# Side-chain replacements in a nanobody against an Acinetobacter acetyltransferase

The target is a GNAT family N-acetyltransferase from Acinetobacter: HKIIYRLIYTENGVVKGFLDGYLNPENNIAEIRAFYLLGEIQRKGVGRALFQKFYQCALNQGYAFIRLEVFNKNPSRFFYEKMGAKLTGEAELPEFGLGITELFYEWEL

The starting nanobody, numbered sequentially like the target, is: QVQLQESGGGLVQAGGSLRLSCAASGSSLIIRAMGWYRQAPGKQREFVAISKRRRIRYAGSVKGRFTISRDNAKNTVYLQMNSLEPEDTAVYYCNVIIRWKGYWGQGTQVTVSA

The predicted pose of the binder on its target:
């Protein structure tokens, strides 16, 4: 029973980025499942704005943490760290190849 | 298996006080947060207070009247409710985050009469 909370950034009616958040009242941990920006807008502060809106939504509804999972080799992990996420866990994913792990990032609300 | 035991609810007149307790039990409890939420009839469950290792947060409607505290040796969270108003009438639920999962208590009724 997760609730999908999608934030979209557009320019002239064209979608340039989005954040898909899940709010699950049964678990009280918010999740970011997808966070995507086209390269042309990545330095305009759009990612920070999308994240901050989701952060405030989760905060106002009383969620304890925001959680995100990302492959260790995905360079987007550095953007999450810059936004203040903390690495809280790591799991091997042998079905995806040797040396591939899933990283767990969290923001404390 | 995680079990939550809530207590302390009841009937009280406006201006009165109640103290709620919620004790978590089970093996290997890595408790990351403990908090209180409430649901009045016909309303959605709403945030009241949460205590994490470094932070305590309150909903604006209860700030200054309610105090959350913890006894970490007993894995127990408390909610001291002072200056109660009829609008505080609700079922109060404990929520405990252990590792990556939240657990809800069964709820305890608080009724504040005028």
């Amino acid at each position: 029973h997760k609730i999908i909370y999608r934030l979209i950034y557009t320019e002239n009616g064209v979608v340039k980025g989005f954040l898909d958040g899940y709010l699950n009242p049964e678990n009280n941990i918010a999740e970011i499942r997808a966070f995507y920006l086209l390269g042309e807008i990545q330095r305009k502060g759009v990612g920070r704005a999308l994240f901050q809106k989701f952060y405030q939504c989760a905060l106002n509804q009383g969620y304890a943490f925001i959680r995100l999972e990302v492959f260790n080799k995905n360079p987007s992990r550095f953007f999450y760290e810059k936004m203040g996420a903390k690495l809280t866990g790591e799991a091997e994913l042998p079905e995806f190849g040797l040396g591939i792990t899933e990283l767990f990032y969290e923001w404390e609300l | 298996q995680v079990q939550l035991q809530e207590s302390g609810g009841g009937l009280v007149q406006a201006g009165g006080s109640l103290r709620l307790s919620c004790a978590a039990s089970g093996s290997s409890l890595i408790i990351r947060a403990m908090g209180w939420y409430r649901q009045a009839p016909g309303k959605q469950r709403e945030f009241v207070a949460i205590s994490k290792r470094r932070r305590i947060r309150y909903a604006g409607s209860v700030k200054g009247r309610f105090t959350i505290s913890r006894d970490n040796a007993k894995n127990t969270v408390y909610l001291q409710m002072n200056s109660l108003e009829p609008e505080d009438t609700a079922v109060y639920y404990c929520n405990v985050i252990i590792r990556w999962k939240g657990y809800w208590g069964q709820g305890t009724q608080v009724t504040v009469s005028a």

All structures and binding effects here are computed, not measured.

1. The first design combines K52T and R57L in CDR2 with N95I in CDR3, and is predicted to bind far more weakly than the starting nanobody, which remains the running best. Originally, Lys52 hydrogen-bonds to the backbone of target Ala64 and Leu109, Arg57 to that of Leu59 and Tyr63, and Asn95 to target Asn28. Threonine is much shorter than lysine, and leucine and isoleucine side chains cannot hydrogen-bond. Lost polar anchors are a plausible cause, but the variant has no reliable pose to inspect.

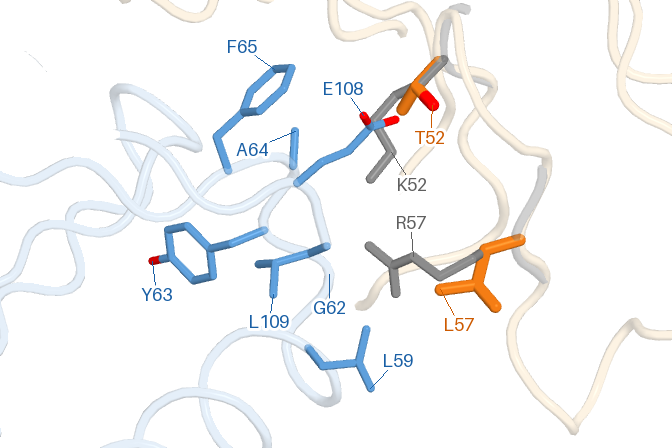
R57L and K52T, overlaid on the earlier pose near target Leu59, Ala64 and Leu109, with old side chains gray, new ones orange and target residues blue. Dashes in these pictures mark polar contacts in a single prediction; the text counts only contacts that most of the models share.

2. Modeling suggests that K52R with I97K greatly loosens binding relative to the running best. Ile97 in CDR3 normally rests against target Asn28, Ile29 and Phe65, so lysine may bring a charge into a largely nonpolar spot. Arginine at 52 keeps the charge but has a broader tip. The variant's placement is uncertain, and neither replacement can be singled out.

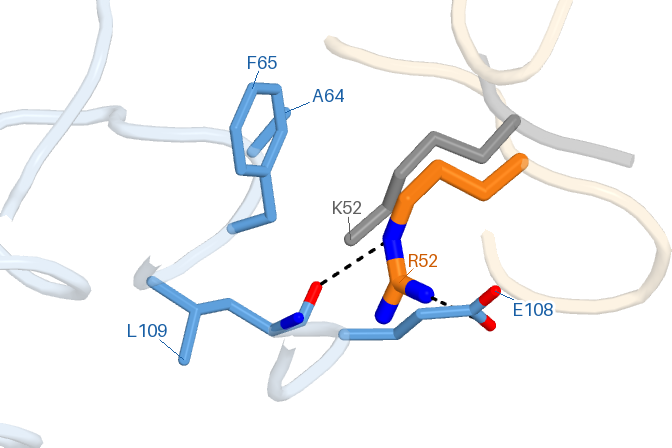
K52R beside target Ala64, Phe65, Glu108 and Leu109.

3. For R32Y with K52R, predicted affinity falls far below the running best. Arg32 in CDR1 lies against target Phe65 and forms a salt bridge with Glu106, which neutral tyrosine cannot reproduce. Again no dependable pose emerges. K52R is shared with the previous design, but is never tested alone.

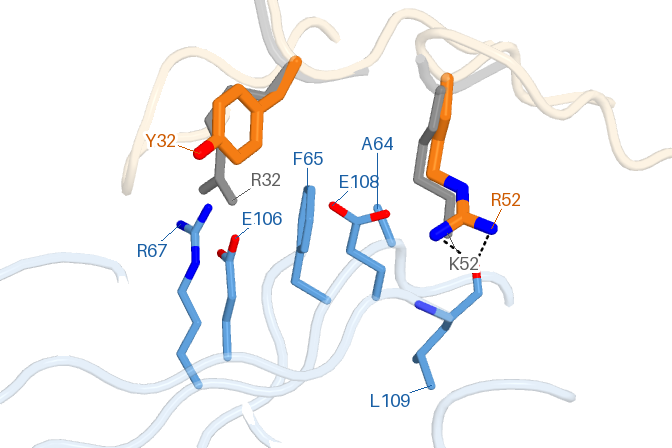
K52R and R32Y near target Phe65, Glu106 and Glu108.

4. The K52Y and W100N variant is predicted to bind tighter, and becomes the running best. Tyr52 keeps lysine's hydrogen bonds to the backbone of target Ala64 and Leu109, and now presses against those residues as well as Phe65 and Glu108. In CDR3, Asn100 touches target Arg67, whereas tryptophan touched Thr88 and Glu106. The binder's Arg55 gains a salt bridge to target Glu108 and a hydrogen bond to the Leu109 backbone, Arg45 bonds to the Pro25 backbone, and Arg57 releases the Leu59 backbone. A ring that fills space while still donating a hydrogen bond may help, though the replacements share the credit.

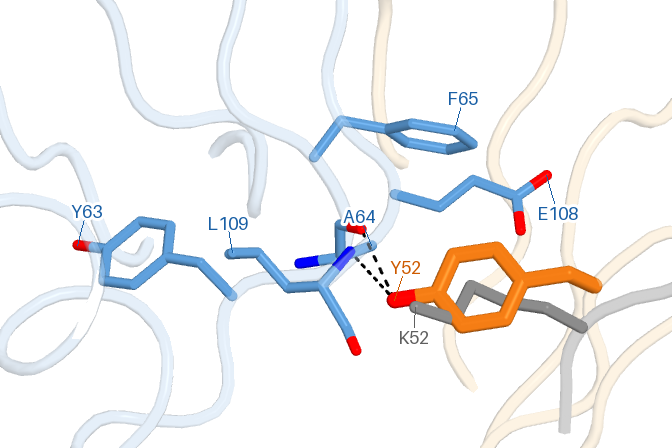
K52Y among target Ala64, Phe65, Glu108 and Leu109.

5. The modeled effect of I50L, I97L and G102L is much looser binding than the running best. The binder's Ile50 sits against target Ala64, Ile97 against Ile29, Ala64 and Phe65, and the Gly102 backbone hydrogen-bonds to target Asn27. Swapping isoleucine for leucine changes only shape, whereas replacing glycine adds bulk where the chains come close. Crowding there is possible, but no trustworthy pose is available to confirm it.

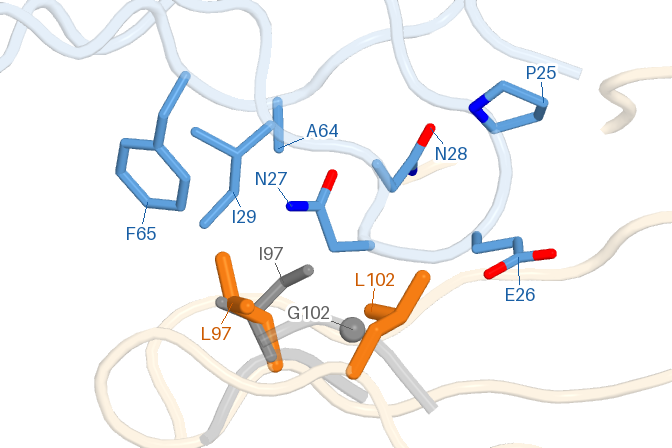
I97L and G102L near target Asn27, Ile29 and Phe65.

6. With Y52F, R55T and N95F, expected affinity is greatly diminished versus the running best. Phenylalanine lacks the hydroxyl of Tyr52, threonine cannot form Arg55's salt bridge with target Glu108, and Phe95 lacks the amide that bonds to target Asn28. The model cannot settle on a pose, so the combined loss of polar groups is only a likely explanation.

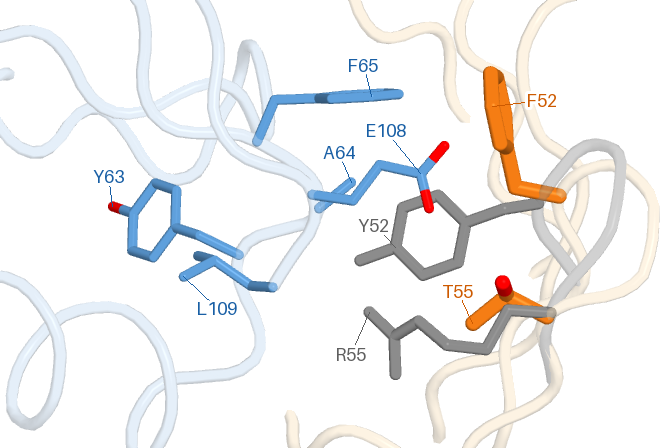
Y52F and R55T, overlaid on the earlier pose beside target Ala64, Glu108 and Leu109.

7. The R32G and N100G variant is computed to bind more weakly than the running best. Gly32 gives up the contacts with target Phe65 and Glu106, while Gly100 holds target Arg67 through a backbone hydrogen bond. The binder's Arg53 picks up salt bridges to Glu106 and Glu108, and Tyr52 trades its bond to Ala64 for one to Glu106. These new pairings apparently do not repay the lost contacts and the added flexibility of glycine.

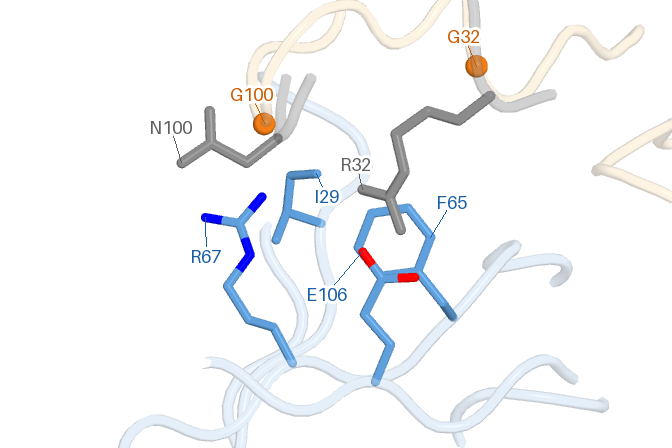
N100G and R32G near target Phe65, Arg67 and Glu106.

8. Modeling indicates that R57T with G102A loosens binding sharply against the running best. Arg57 lies along target Leu59 and Leu109 and hydrogen-bonds to the backbone of Tyr63 and Leu109, a span threonine is probably too short to cover. Alanine may also disturb the close approach of the binder's Gly102 to target Asn27. With the pose unresolved, either could be responsible.

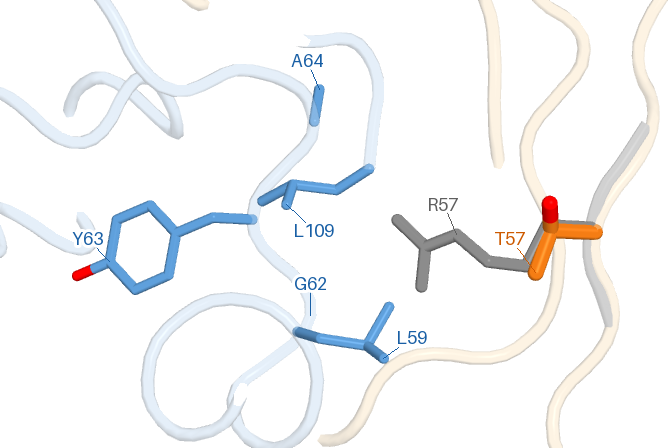
R57T, overlaid on the earlier pose near target Leu59, Tyr63 and Leu109.

9. For N100R with K101D, predicted affinity improves, making this the running best. Where Asn100 only touched target Arg67, Arg100 also forms a salt bridge with Glu69, lies against Phe104 and bonds to Arg67 through its own backbone. Asp101 hydrogen-bonds to target Asn27, which lysine merely grazed. Together these gains seem to outweigh placing Arg100 near the like charge of Arg67.

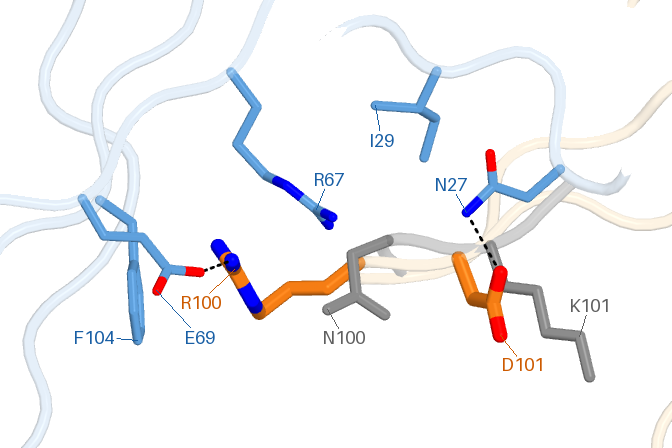
N100R and K101D near target Asn27, Arg67, Glu69 and Phe104.

10. The variant with I30D and A33S in CDR1 and R53P in CDR2 is predicted to bind tighter, and takes over as the running best. Position 30 stays clear of the target, Ser33 touches target Phe65 as alanine did, and Pro53 only brushes Glu108. The backbone bond to target Arg67 passes from the binder's Arg100 to Arg99, Arg32 comes near Arg67, and Arg57 loses its bond to Tyr63. These contacts do not explain the gain; altered loop shape or overall charge might.

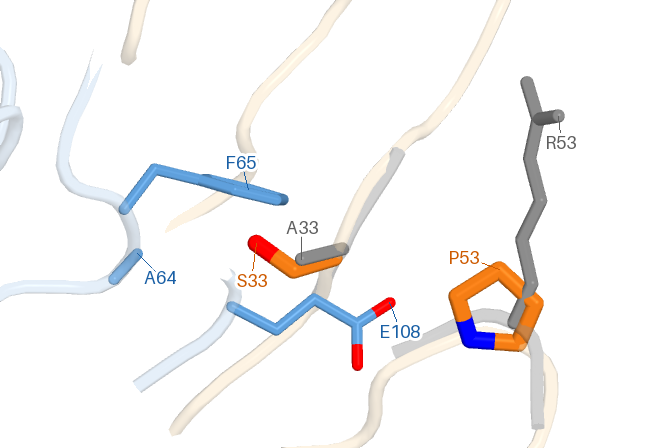
A33S and R53P near target Ala64, Phe65 and Glu108.

11. The modeled complex suggests that R55L with R100W loosens binding compared with the running best. Leu55 loses hold of target Glu108 and the Leu109 backbone. Trp100 rests against target Arg67 and Phe104 but cannot keep the salt bridge to Glu69. Hydrophobic bulk appears to be a poor substitute for this pair of polar side chains.

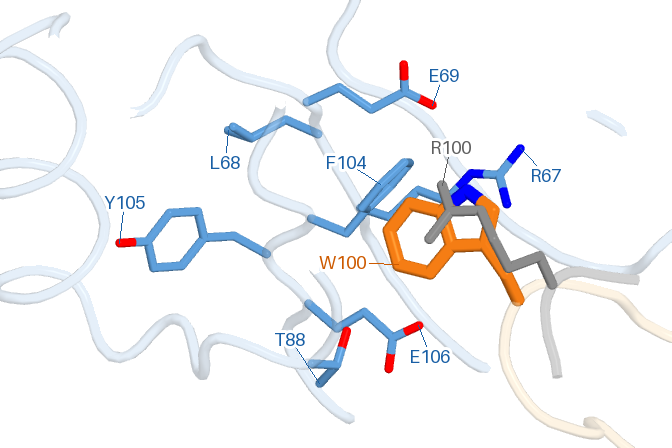
R100W beside target Arg67, Glu69 and Phe104.

12. With R32G and Y52H, computed affinity drops far below the running best. Gly32 again abandons target Phe65 and Glu106. His52 still touches target Ala64, Glu108 and Leu109, but loses Phe65 and tyrosine's hydrogen bonds to the backbone, probably because it is shorter. The binder's Arg55 also exchanges its salt bridge for a bond to the Glu108 backbone.

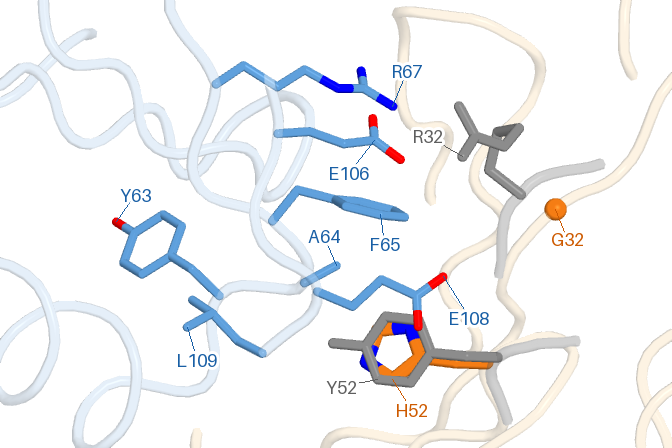
Y52H and R32G near target Ala64, Phe65, Glu106 and Leu109.

13. The I50V, R99W and D101I variant is expected to bind more weakly than the running best. The smaller Val50 no longer reaches target Ala64, and the binder's Ile97 and Tyr37 lose close contact with target Ala64 and Gly62, respectively. Trp99 keeps the backbone bond to target Arg67 and adds contact with Thr88 and Phe104, while position 101 stays marginal. The added aromatic surface may not offset a looser fit around Ala64.

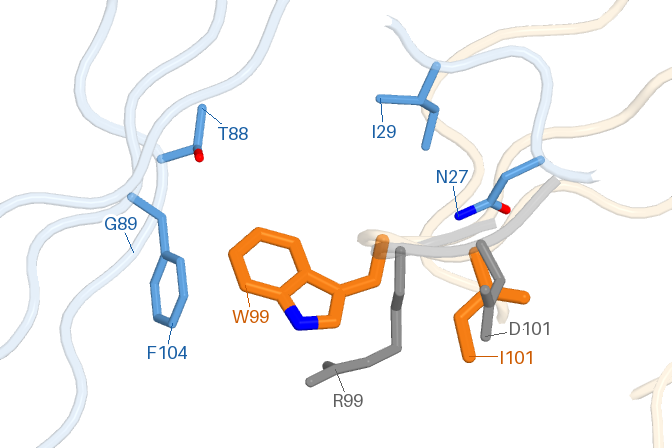
R99W and D101I near target Asn27, Thr88 and Phe104.

14. Modeling suggests that S28T with R55K leaves binding about unchanged, so the running best stays. The binder's position 28, in CDR1, makes no lasting contact with either side chain. Lys55 keeps the hydrogen bond to the backbone of target Leu109 but loses the Glu108 salt bridge, while Arg57 regains its bond to Tyr63. That salt bridge therefore seems dispensable, at least when a long, positive side chain remains.

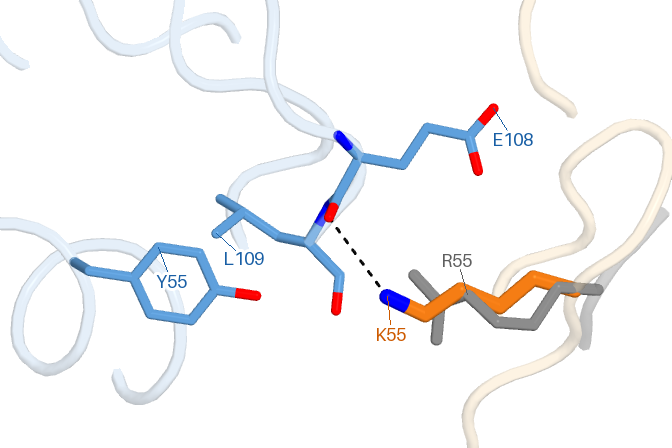
R55K beside target Glu108 and Leu109.

15. For Y52L with R55Y, predicted affinity is far lower than for the running best. Leu52 retains only contact with target Ala64 and forms no hydrogen bonds. Tyr55 lies against target Glu108 and Leu109 and keeps the backbone bond, but not the salt bridge. The binder's Ser33 and Arg57 also lose close contact with target Phe65 and Leu109, respectively. Since the previous design tolerates losing that bridge, position 52 is the likelier cause.

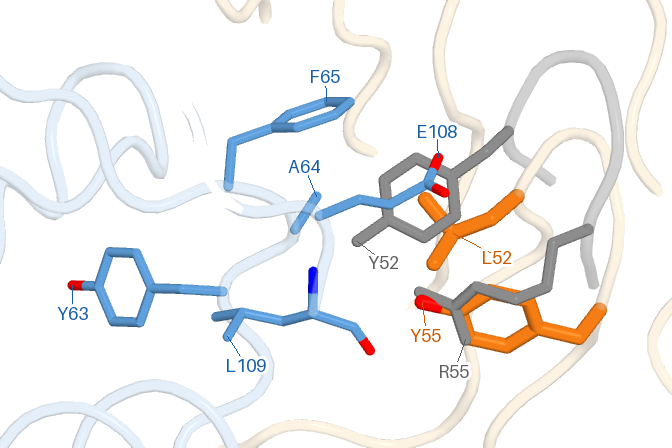
Y52L and R55Y near target Ala64, Phe65, Glu108 and Leu109.

16. The I97L and R100K variant is predicted to bind more weakly than the running best. Leu97 touches target Ile29, Ala64 and Phe65, just as isoleucine does. Lys100 makes a backbone bond to target Arg67 but loses both Glu69 and Phe104. Arginine's longer reach and flat tip may matter beyond its charge, although a subtle misfit of Leu97 cannot be excluded.

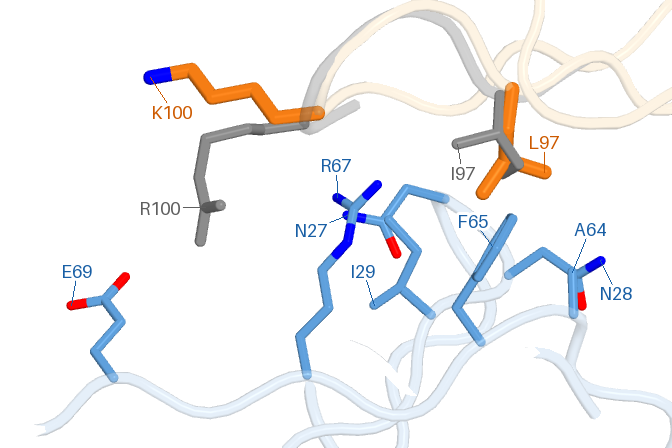
I97L and R100K near target Ile29, Phe65, Arg67 and Glu69.

The best design overall is design 10, which has a confidently modeled interface and is predicted to bind far more tightly than the start. It carries I30D, A33S, K52Y, R53P, W100R and K101D: QVQLQESGGGLVQAGGSLRLSCAASGSSLDIRSMGWYRQAPGKQREFVAISYPRRIRYAGSVKGRFTISRDNAKNTVYLQMNSLEPEDTAVYYCNVIIRRDGYWGQGTQVTVSA

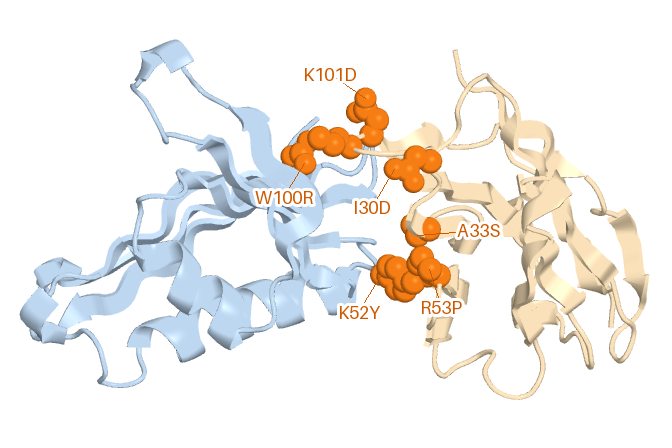
The final complex, with the target pale blue, the binder pale orange and side chains that differ from the start as orange spheres.

The predictions favor a binder that covers the target's Ala64 and Phe65 while hydrogen-bonding to nearby backbone. On the binder, Tyr52 does both, with Ile50 and Ile97 supplying nonpolar contact. Arginines suit position 32, facing target Glu106, position 57, along Leu59 and Leu109, and position 100, reaching Glu69 and Phe104. Position 55 accepts arginine or lysine to hold the Leu109 backbone. The binder's Asn95 and framework Tyr37 hydrogen-bond to target Asn28, while its framework Phe47 and Trp104, never varied here, meet Gly62 and the Pro25 to Asn28 stretch.

The predictions disfavor shortening those arginines, replacing Tyr52 with a smaller or hydroxyl-free residue, making position 95 hydrophobic, charging position 97 and enlarging Gly102. Because every design changes several residues at once, these preferences are inferred from combinations.